The target is a bacterial HPt domain-containing protein.

Target sequence: MSQEKIIVTIDKDLEDLIPGFLSNRNKEIALLQRAHAAGDFPTMQSIGHSLKGVGGGYGFDRMSELGAEIETAAKCRMIDHLKELIESYSDYLARVEIRYA

Starting minibinder sequence: SLFRRFQKLLFKIQKLGKKGDKKIAKEMLKEVILQIKQVGLDEEDVEELKSELYEIAEELGIDDPDLKEKIEKL

The predicted pose of the binder on its target:
């Protein structure tokens, strides 16, 4: 499942900040999983919105796309789709490999 | 230094906000605030970054009480 790495090229000036950024994103997976189990769509929508923004801003394009999909699925209360999206996001984070330029 | 890294990131956020969606800039500012807290800069550097954060939020017209509170609690 995580056999192929996802290369993300990030501004070298951000290098010292990326480990903390990714650590924060991994903590958010647990929050998403708990919100999903509780049917807490507002929380999942809020996290999705945040992922869309910070993902795009830091240069993680797939993270931004997943955030937007989570936000939309939460607005529509698509509980089974949200489970799939959260799993995809977790897999994405496990597969990213950062290159700095 | 990490202080300088944060200043460069704030400058990039400011430029993106001027040309792009203020909602994106707002979310990035919230992440930067969180990272500043996690790194543990000295008090003088934190106060300078707080001033810059307020300035950017005002310049971009971001009227978000949650963001303002997060800046204040730095």
């Amino acid at each position: 499942m995580s056999q192929e790495k996802i290369i993300v090229t990030i501004d070298k000036d951000l290098e010292d900040l990326i480990p903390g950024f990714l650590s924060n994103r991994n903590k958010e997976i647990a929050l998403l999983q708990r919100a999903h189990a509780a049917g807490d769509f507002p929380t999942m929508q809020s996290i999705g919105h945040s992922l869309k923004g910070v993902g795009g801003g830091y240069g993680f394009d797939r993270m931004s796309e997943l955030g937007a999909e989570i936000e939309t699925a939460a607005k529509c209360r698509m509980i089974d789709h949200l489970k799939e999206l959260i799993e995809s996001y977790s897999d994405y984070l496990a597969r990213v490999e950062i290159r700095y330029a | 230094s990490l202080f300088r890294r944060f200043q460069k990131l704030l400058f990039k956020i400011q430029k993106l906000g001027k040309k792009g969606d203020k909602k994106i800039a707002k979310e990035m500012l919230k992440e930067v605030i969180l990272q500043i807290k996690q790194v543990g800069l000295d008090e003088e550097d934190v106060e300078e970054l707080k001033s810059e954060l307020y300035e950017i939020a005002e310049e971009l017209g971001i009227d978000d009480p949650d963001l303002k509170e997060k800046i204040e609690k730095l």

Every structure described here is a prediction, and every statement about binding is inferred from those predictions rather than measured.

The first variant changes the binder's Leu2 to Lys, Glu27 to Trp and Gln35 to Phe. Leu2, in the first helix, rests against the target's Asp16. In the second helix, Glu27 lies over the target's Ser50 and Gly53, while Gln35 hydrogen-bonds to the target's Tyr58 and Leu17 backbone. The variant is predicted to be a far weaker binder than the starting design, which remains the reference, the best design so far. It cannot be placed reliably on the target. Phenylalanine cannot make the hydrogen bonds of Gln35, and tryptophan may be too bulky, but the three effects cannot be separated.

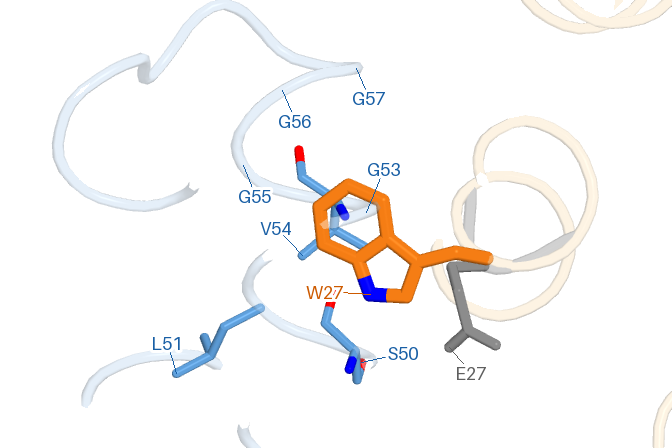
Glu27 to Trp, laid onto the earlier design's pose near the target's Ser50, Gly53 and Val54, with the old side chain gray, the new one orange and target residues blue. In every panel, a dashed line is a polar contact in that particular model; the description keeps to bonds found in a majority of the models.

The next variant combines Ile24 to Ala, Val32 to Gln and Gln35 to Trp, all in the binder's second helix. Ile24 and Val32 only graze the target's Gly53 and Tyr58, respectively, whereas Gln35 makes its two hydrogen bonds. The predicted strength of binding shrinks sharply, and no dependable pose emerges. Both variants so far put an aromatic ring at position 35, which suggests, without isolating the cause, that the glutamine matters.

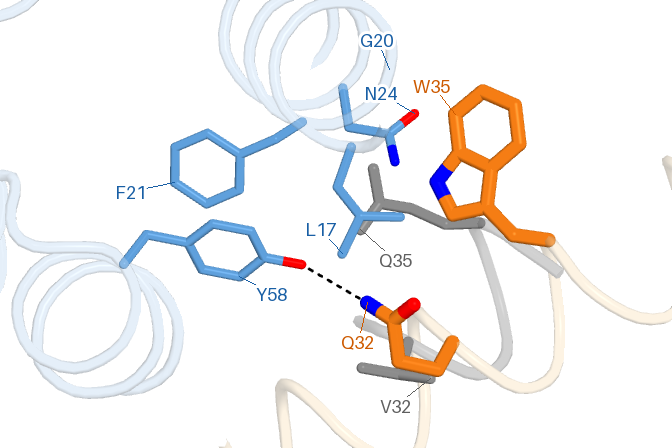
Gln35 to Trp and Val32 to Gln, near the target's Leu17, Phe21 and Tyr58.

Glu27 to Gln, made alone, removes the charge from the side chain covering the target's Ser50 and Gly53. The computed change in binding is negligible, and the reference stands. Glutamine covers the same two residues, while the salt bridges to the target's Asp13 pass from the binder's Arg5 and Lys8 to Lys12. Shape appears to count for more than charge at position 27.

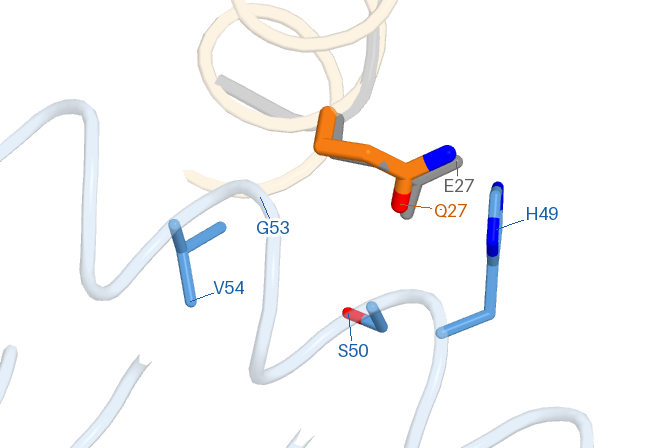
Glu27 to Gln, beside the target's Ser50 and Gly53.

Gln38 to His replaces a second-helix residue that hydrogen-bonds to the target's Asn24. Modelled binding is greatly weakened relative to the reference. Histidine merely brushes the target's Asn24 and Lys27, and the binder's Leu34 also loses contact with Asn24. The rigid ring probably cannot position a hydrogen-bonding group as the flexible glutamine does.

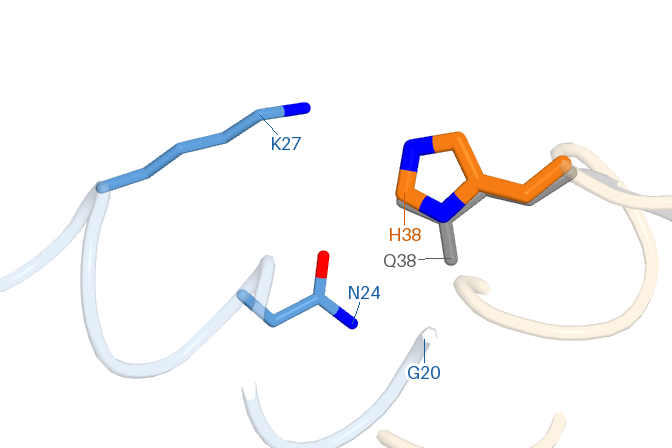
Gln38 to His, near the target's Asn24 and Lys27.

Gln14 to Arg alters a first-helix position with no lasting target contact. This variant is predicted to be a stronger binder and becomes the reference. Arginine makes no lasting contact either, so the interface does not explain the gain.

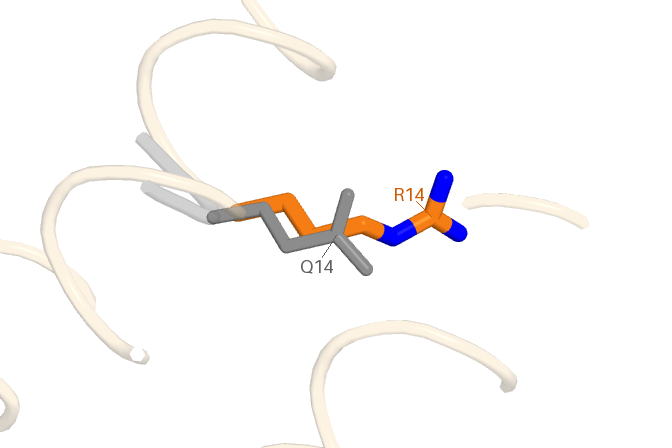
Gln14 to Arg, with no target residue close enough to be drawn.

Lys12 to Gln, Met28 to Val and Glu69 to Ser are then made together. The binder's Lys12 forms salt bridges with the target's Asp11 and Asp13, Met28 lies against the target's Gly57 and Tyr58, and Glu69, in the fourth helix, has no steady partner. The expected strength of binding shrinks, and the mutations are dropped. Gln12 only skims the target's Asp11 and Leu14, and Val28 retains just Tyr58. New contacts form elsewhere, including one between the binder's Glu31 and the target's Val54. The lost salt bridges are a plausible cost, though untested alone.

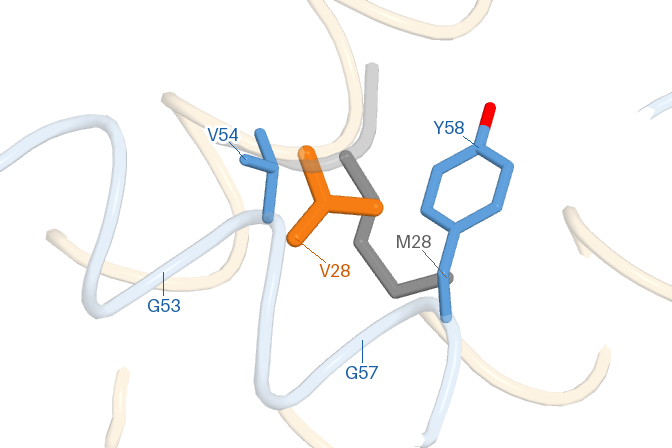
Met28 to Val, beside the target's Gly57 and Tyr58.

Arg5 to Ala shortens a first-helix residue that pairs with the target's Asp16 and leans on Leu17. The computed change in binding is an increase, and Ala5 joins Arg14 in the reference. Alanine keeps the Leu17 contact, while the binder's Leu2 now meets the target's Asp16 and Lys12 meets the target's Leu14. A small side chain may let the helix settle more snugly, outweighing the lost salt bridge.

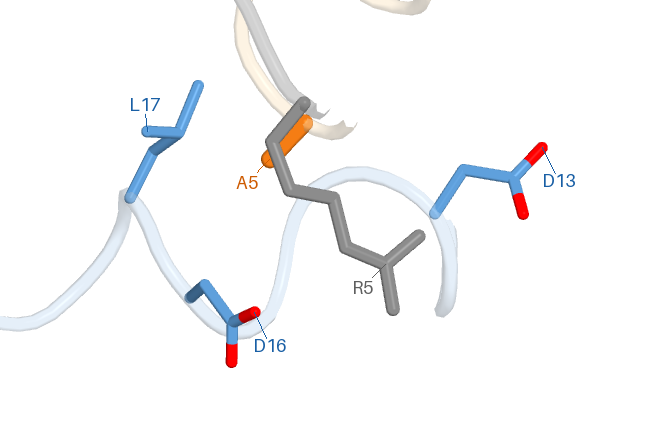
Arg5 to Ala, near the target's Asp13, Asp16 and Leu17.

The following variant carries Ala5 to Leu, Glu31 to Arg and Leu34 to Met. Ala5 touches the target's Leu17, and Leu34 the target's Asn24. Glu31, in the second helix, lies against the target's Phe21 and Tyr58, hydrogen-bonds to Asn24 and forms a salt bridge with Arg25. Predicted binding is severely weakened relative to the reference, which is kept. No convincing complex is obtained. Placing a positive charge opposite the target's Arg25 is the likeliest cause, although the other mutations may contribute.

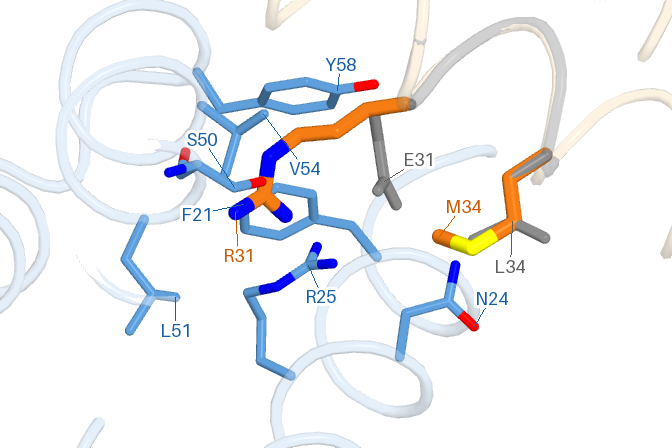
Glu31 to Arg and Leu34 to Met, laid onto the earlier design's pose near the target's Phe21, Asn24, Arg25 and Tyr58.

Lys23 to Asp reverses a charge in the binder's second helix, at a position without steady target contact. The variant is predicted to be essentially no different from the reference and is not retained. Aspartate gains a hydrogen bond to the target's His49, but at the rim of the interface such a bond probably offers little over one to water.

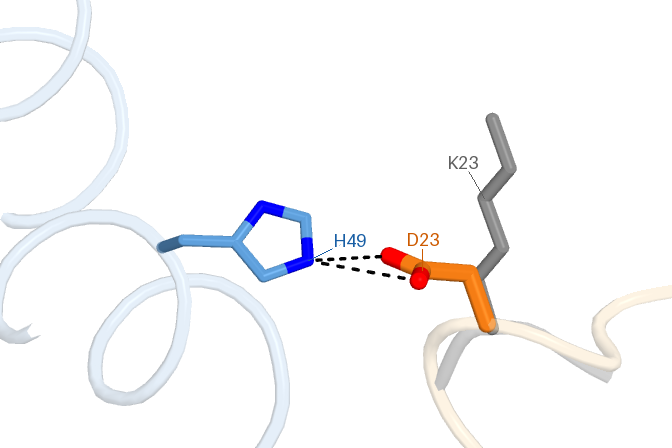
Lys23 to Asp, beside the target's His49.

Leu2 to Phe is next combined with Glu27 to Gln and Met28 to Val. In the reference these binder residues touch, respectively, the target's Asp16, its His49 and Ser50, and its Gly57 and Tyr58. The predicted strength of binding grows, and all three are carried forward. Phe2 stays on Asp16, Gln27 covers Ser50 and Gly53, and Val28 sits on Gly57. The binder's Ser1 adds a backbone hydrogen bond to Asp16, while Lys8, Lys12 and Leu34 each lose a contact. The broader phenylalanine may improve packing at the helix end, but no single mutation can be credited.

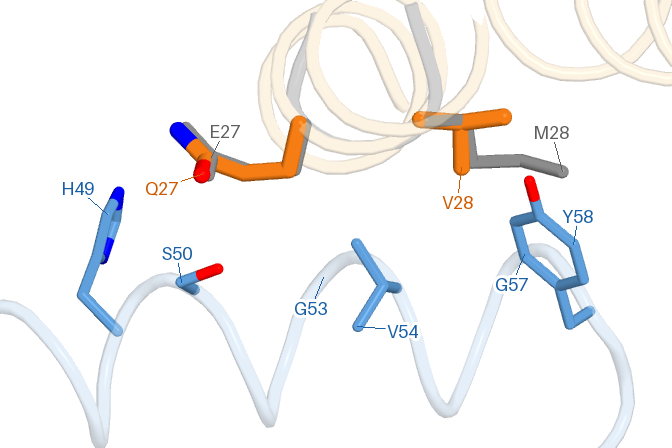
Glu27 to Gln and Met28 to Val, near the target's Ser50, Gly53, Gly57 and Tyr58.

Another variant introduces Phe2 to Met, Val28 to Thr and Glu31 to Arg. Phe2 and Val28 rest on the target's Asp16 and Gly57, and Glu31 contacts the target's Phe21, Asn24, Arg25, Val54 and Tyr58. The computed change in binding is a large decrease, with no trustworthy pose. Arg31 is shared with an earlier variant that behaves alike, again suggesting repulsion from the target's Arg25, though again it is not alone.

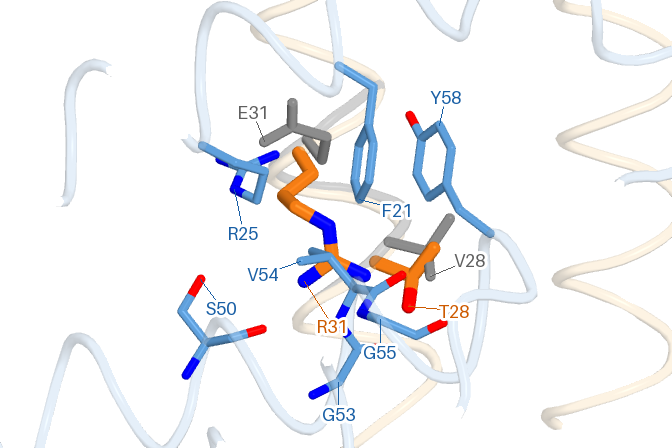
Glu31 to Arg and Val28 to Thr, laid onto the earlier design's pose near the target's Phe21, Arg25, Val54 and Tyr58.

Glu31 to Leu, by itself, puts a hydrophobic side chain among those same five target residues. Modelled binding is drastically weakened relative to the reference, and the binder's placement becomes uncertain. Although leucine might suit the aromatic neighbours, it offers nothing to the target's Arg25 or Asn24. The carboxylate therefore seems central to anchoring the second helix.

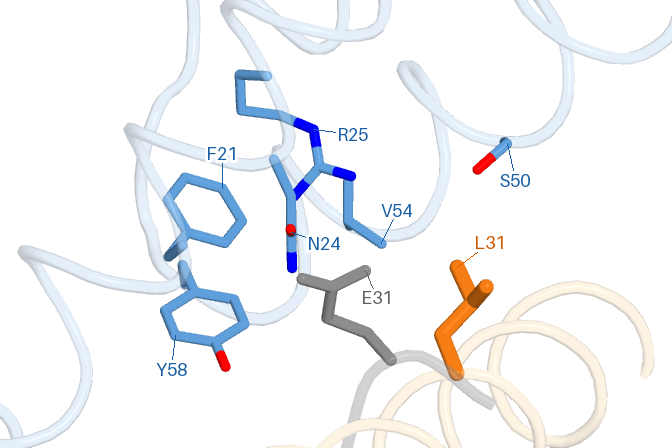
Glu31 to Leu, near the target's Phe21, Asn24, Arg25 and Tyr58.

Ile24 to Arg lengthens a binder residue that lightly touches the target's Gly53 and Gly57. The variant is predicted to bind about as well as the reference, which stays. Arginine lies across the target's Gly53 and Gly56 and hydrogen-bonds to Ser64 and the backbones of Lys52 and Gly53. The binder's Lys8 regains its salt bridge, but Val28 leaves Gly57. The cost of immobilizing a long, charged side chain may cancel the gains.

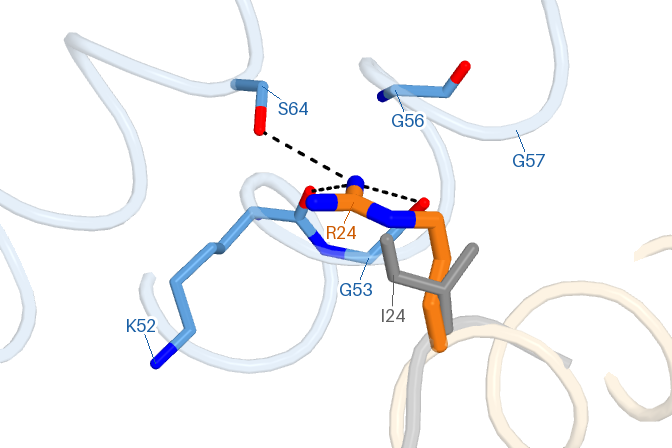
Ile24 to Arg, beside the target's Lys52, Gly53, Gly56 and Ser64.

Ile24 to Met puts a flexible, uncharged side chain above the same two glycines. The expected strength of binding persists, and isoleucine is kept. Methionine spreads over the target's Gly53, Gly56 and Gly57, and the binder's Lys12 gains a hydrogen bond to the Gly57 backbone. Position 24 seems tolerant, with added contact bringing little return.

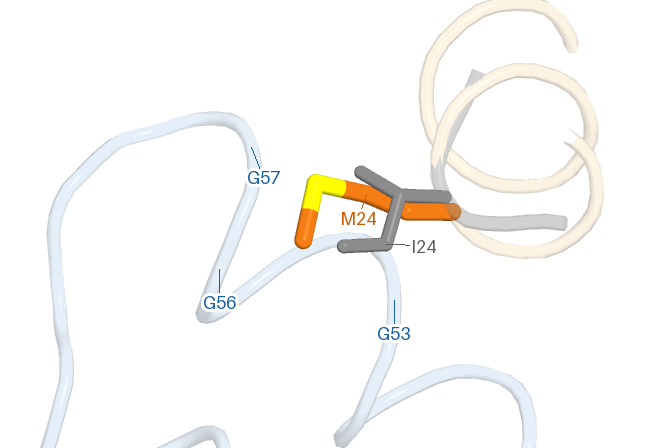
Ile24 to Met, beside the target's Gly53, Gly56 and Gly57.

Glu58 to Lys reverses a charge in the binder's third helix, where there is no steady target contact. The computed change in binding is negligible, and the mutation is not adopted. Lysine likewise finds no partner, which probably explains the indifference.

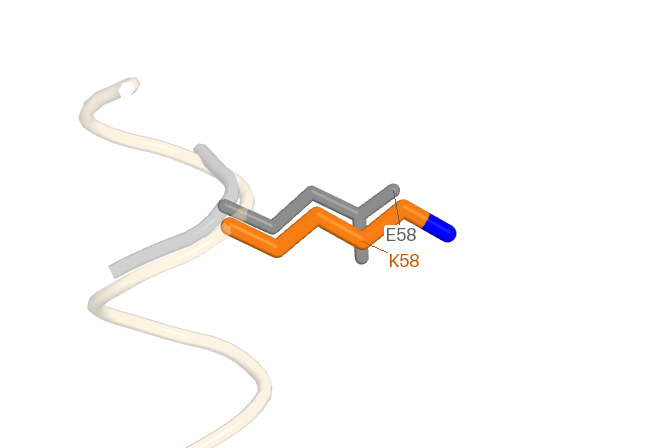
Glu58 to Lys, with no target residue close enough to be drawn.

Glu31 to Asp keeps the charge that pairs with the target's Arg25 but shortens the side chain by one carbon. Predicted binding is weakened relative to the reference, though less than with leucine. Aspartate retains the salt bridge, touches the target's Val54 and Tyr58, and hydrogen-bonds to Tyr58, but no longer reaches Phe21 or Asn24. The binder's Gln35 also loses the target's Phe21 and Leu17 backbone. The site appears to require glutamate's length as well as its charge.

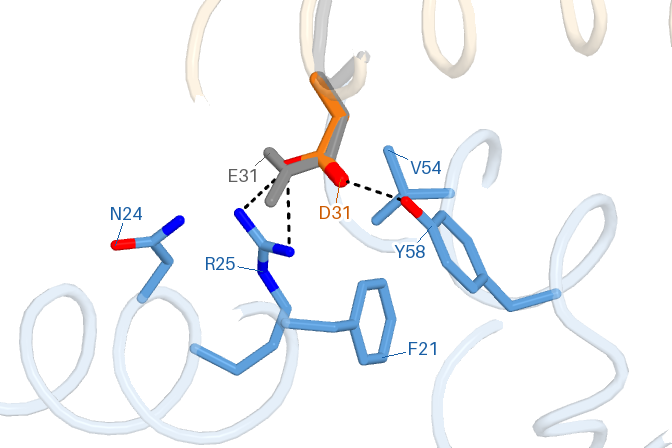
Glu31 to Asp, near the target's Phe21, Asn24, Arg25, Val54 and Tyr58.

Glu44 to Gly removes a third-helix side chain with no lasting target contact. The variant is predicted to bind much as the reference does and is set aside. Glycine makes no contact either, and any loosening of the helix is not reflected in the outcome.

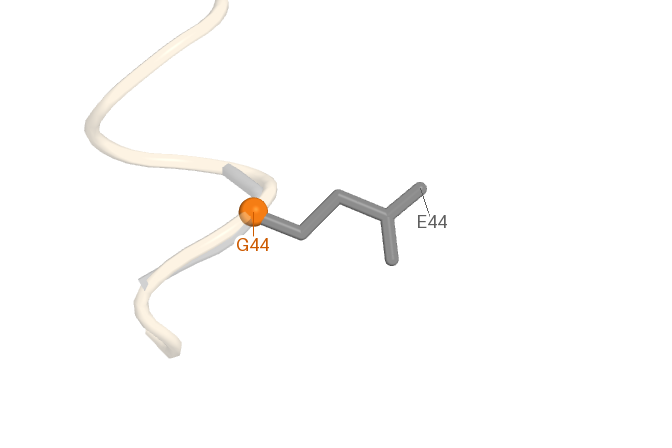
Glu44 to Gly, with no target residue close enough to be drawn.

Val28 to Phe enlarges the binder residue resting on the target's Gly57. The predicted strength of binding shrinks greatly, so valine remains. Phenylalanine touches both Gly57 and Tyr58, and the binder's Phe2 and Lys8 gain contacts, but Gln27 loses the target's Gly53. Where methionine can bend and valine is compact, a rigid ring may prop the helix away from this glycine-rich surface.

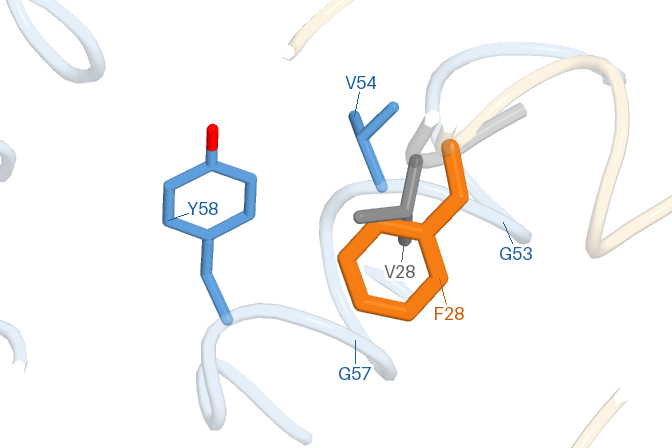
Val28 to Phe, near the target's Gly53, Gly57 and Tyr58.

The best design overall thus carries Leu2 to Phe, Arg5 to Ala, Gln14 to Arg, Glu27 to Gln and Met28 to Val. Its interface is confidently modelled, and it is predicted to bind far better than the starting design.

Final sequence: SFFRAFQKLLFKIRKLGKKGDKKIAKQVLKEVILQIKQVGLDEEDVEELKSELYEIAEELGIDDPDLKEKIEKL

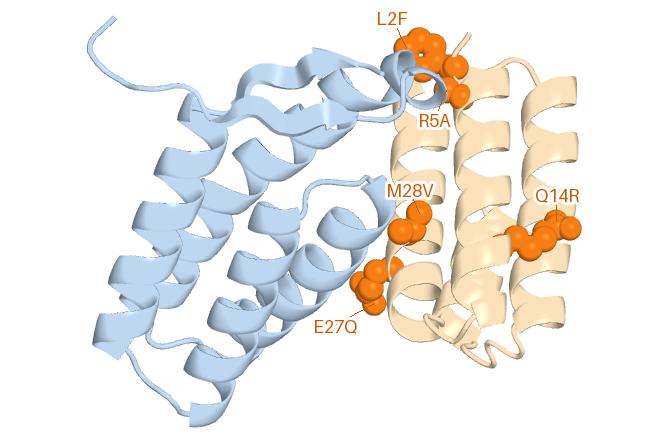
The whole final complex, with the target pale blue, the binder pale orange and side chains that differ from the start as orange spheres.

The predictions favor a binder anchored by polar side chains of exact reach on its second helix. Glu31 pairs with the target's Arg25 and Asn24 while lying against Phe21, Val54 and Tyr58. Gln38 also bonds to Asn24, and Gln35, whose importance is less directly tested, bonds to Tyr58 and the Leu17 backbone. Over the target's Ser50, Gly53 and Gly57, the favored residues are glutamine or glutamate at binder position 27 and a compact valine at 28.

On the first helix, the predictions favor a small residue at position 5. The binder's Ala5, Phe6 and Leu9 together cover the target's Leu17, with Leu9 also reaching Leu14 and Tyr58, while Phe2 and Lys8 rest on the target's Asp16 and Asp13. Arg14 is favored for reasons the contacts do not reveal. The changes to avoid are shortening or neutralizing Glu31, histidine at 38 and phenylalanine at 28, and probably also a positive charge at 31 or aromatic rings at 27 and 35. Extra contacts from positions 23 and 24 bring no clear predicted benefit.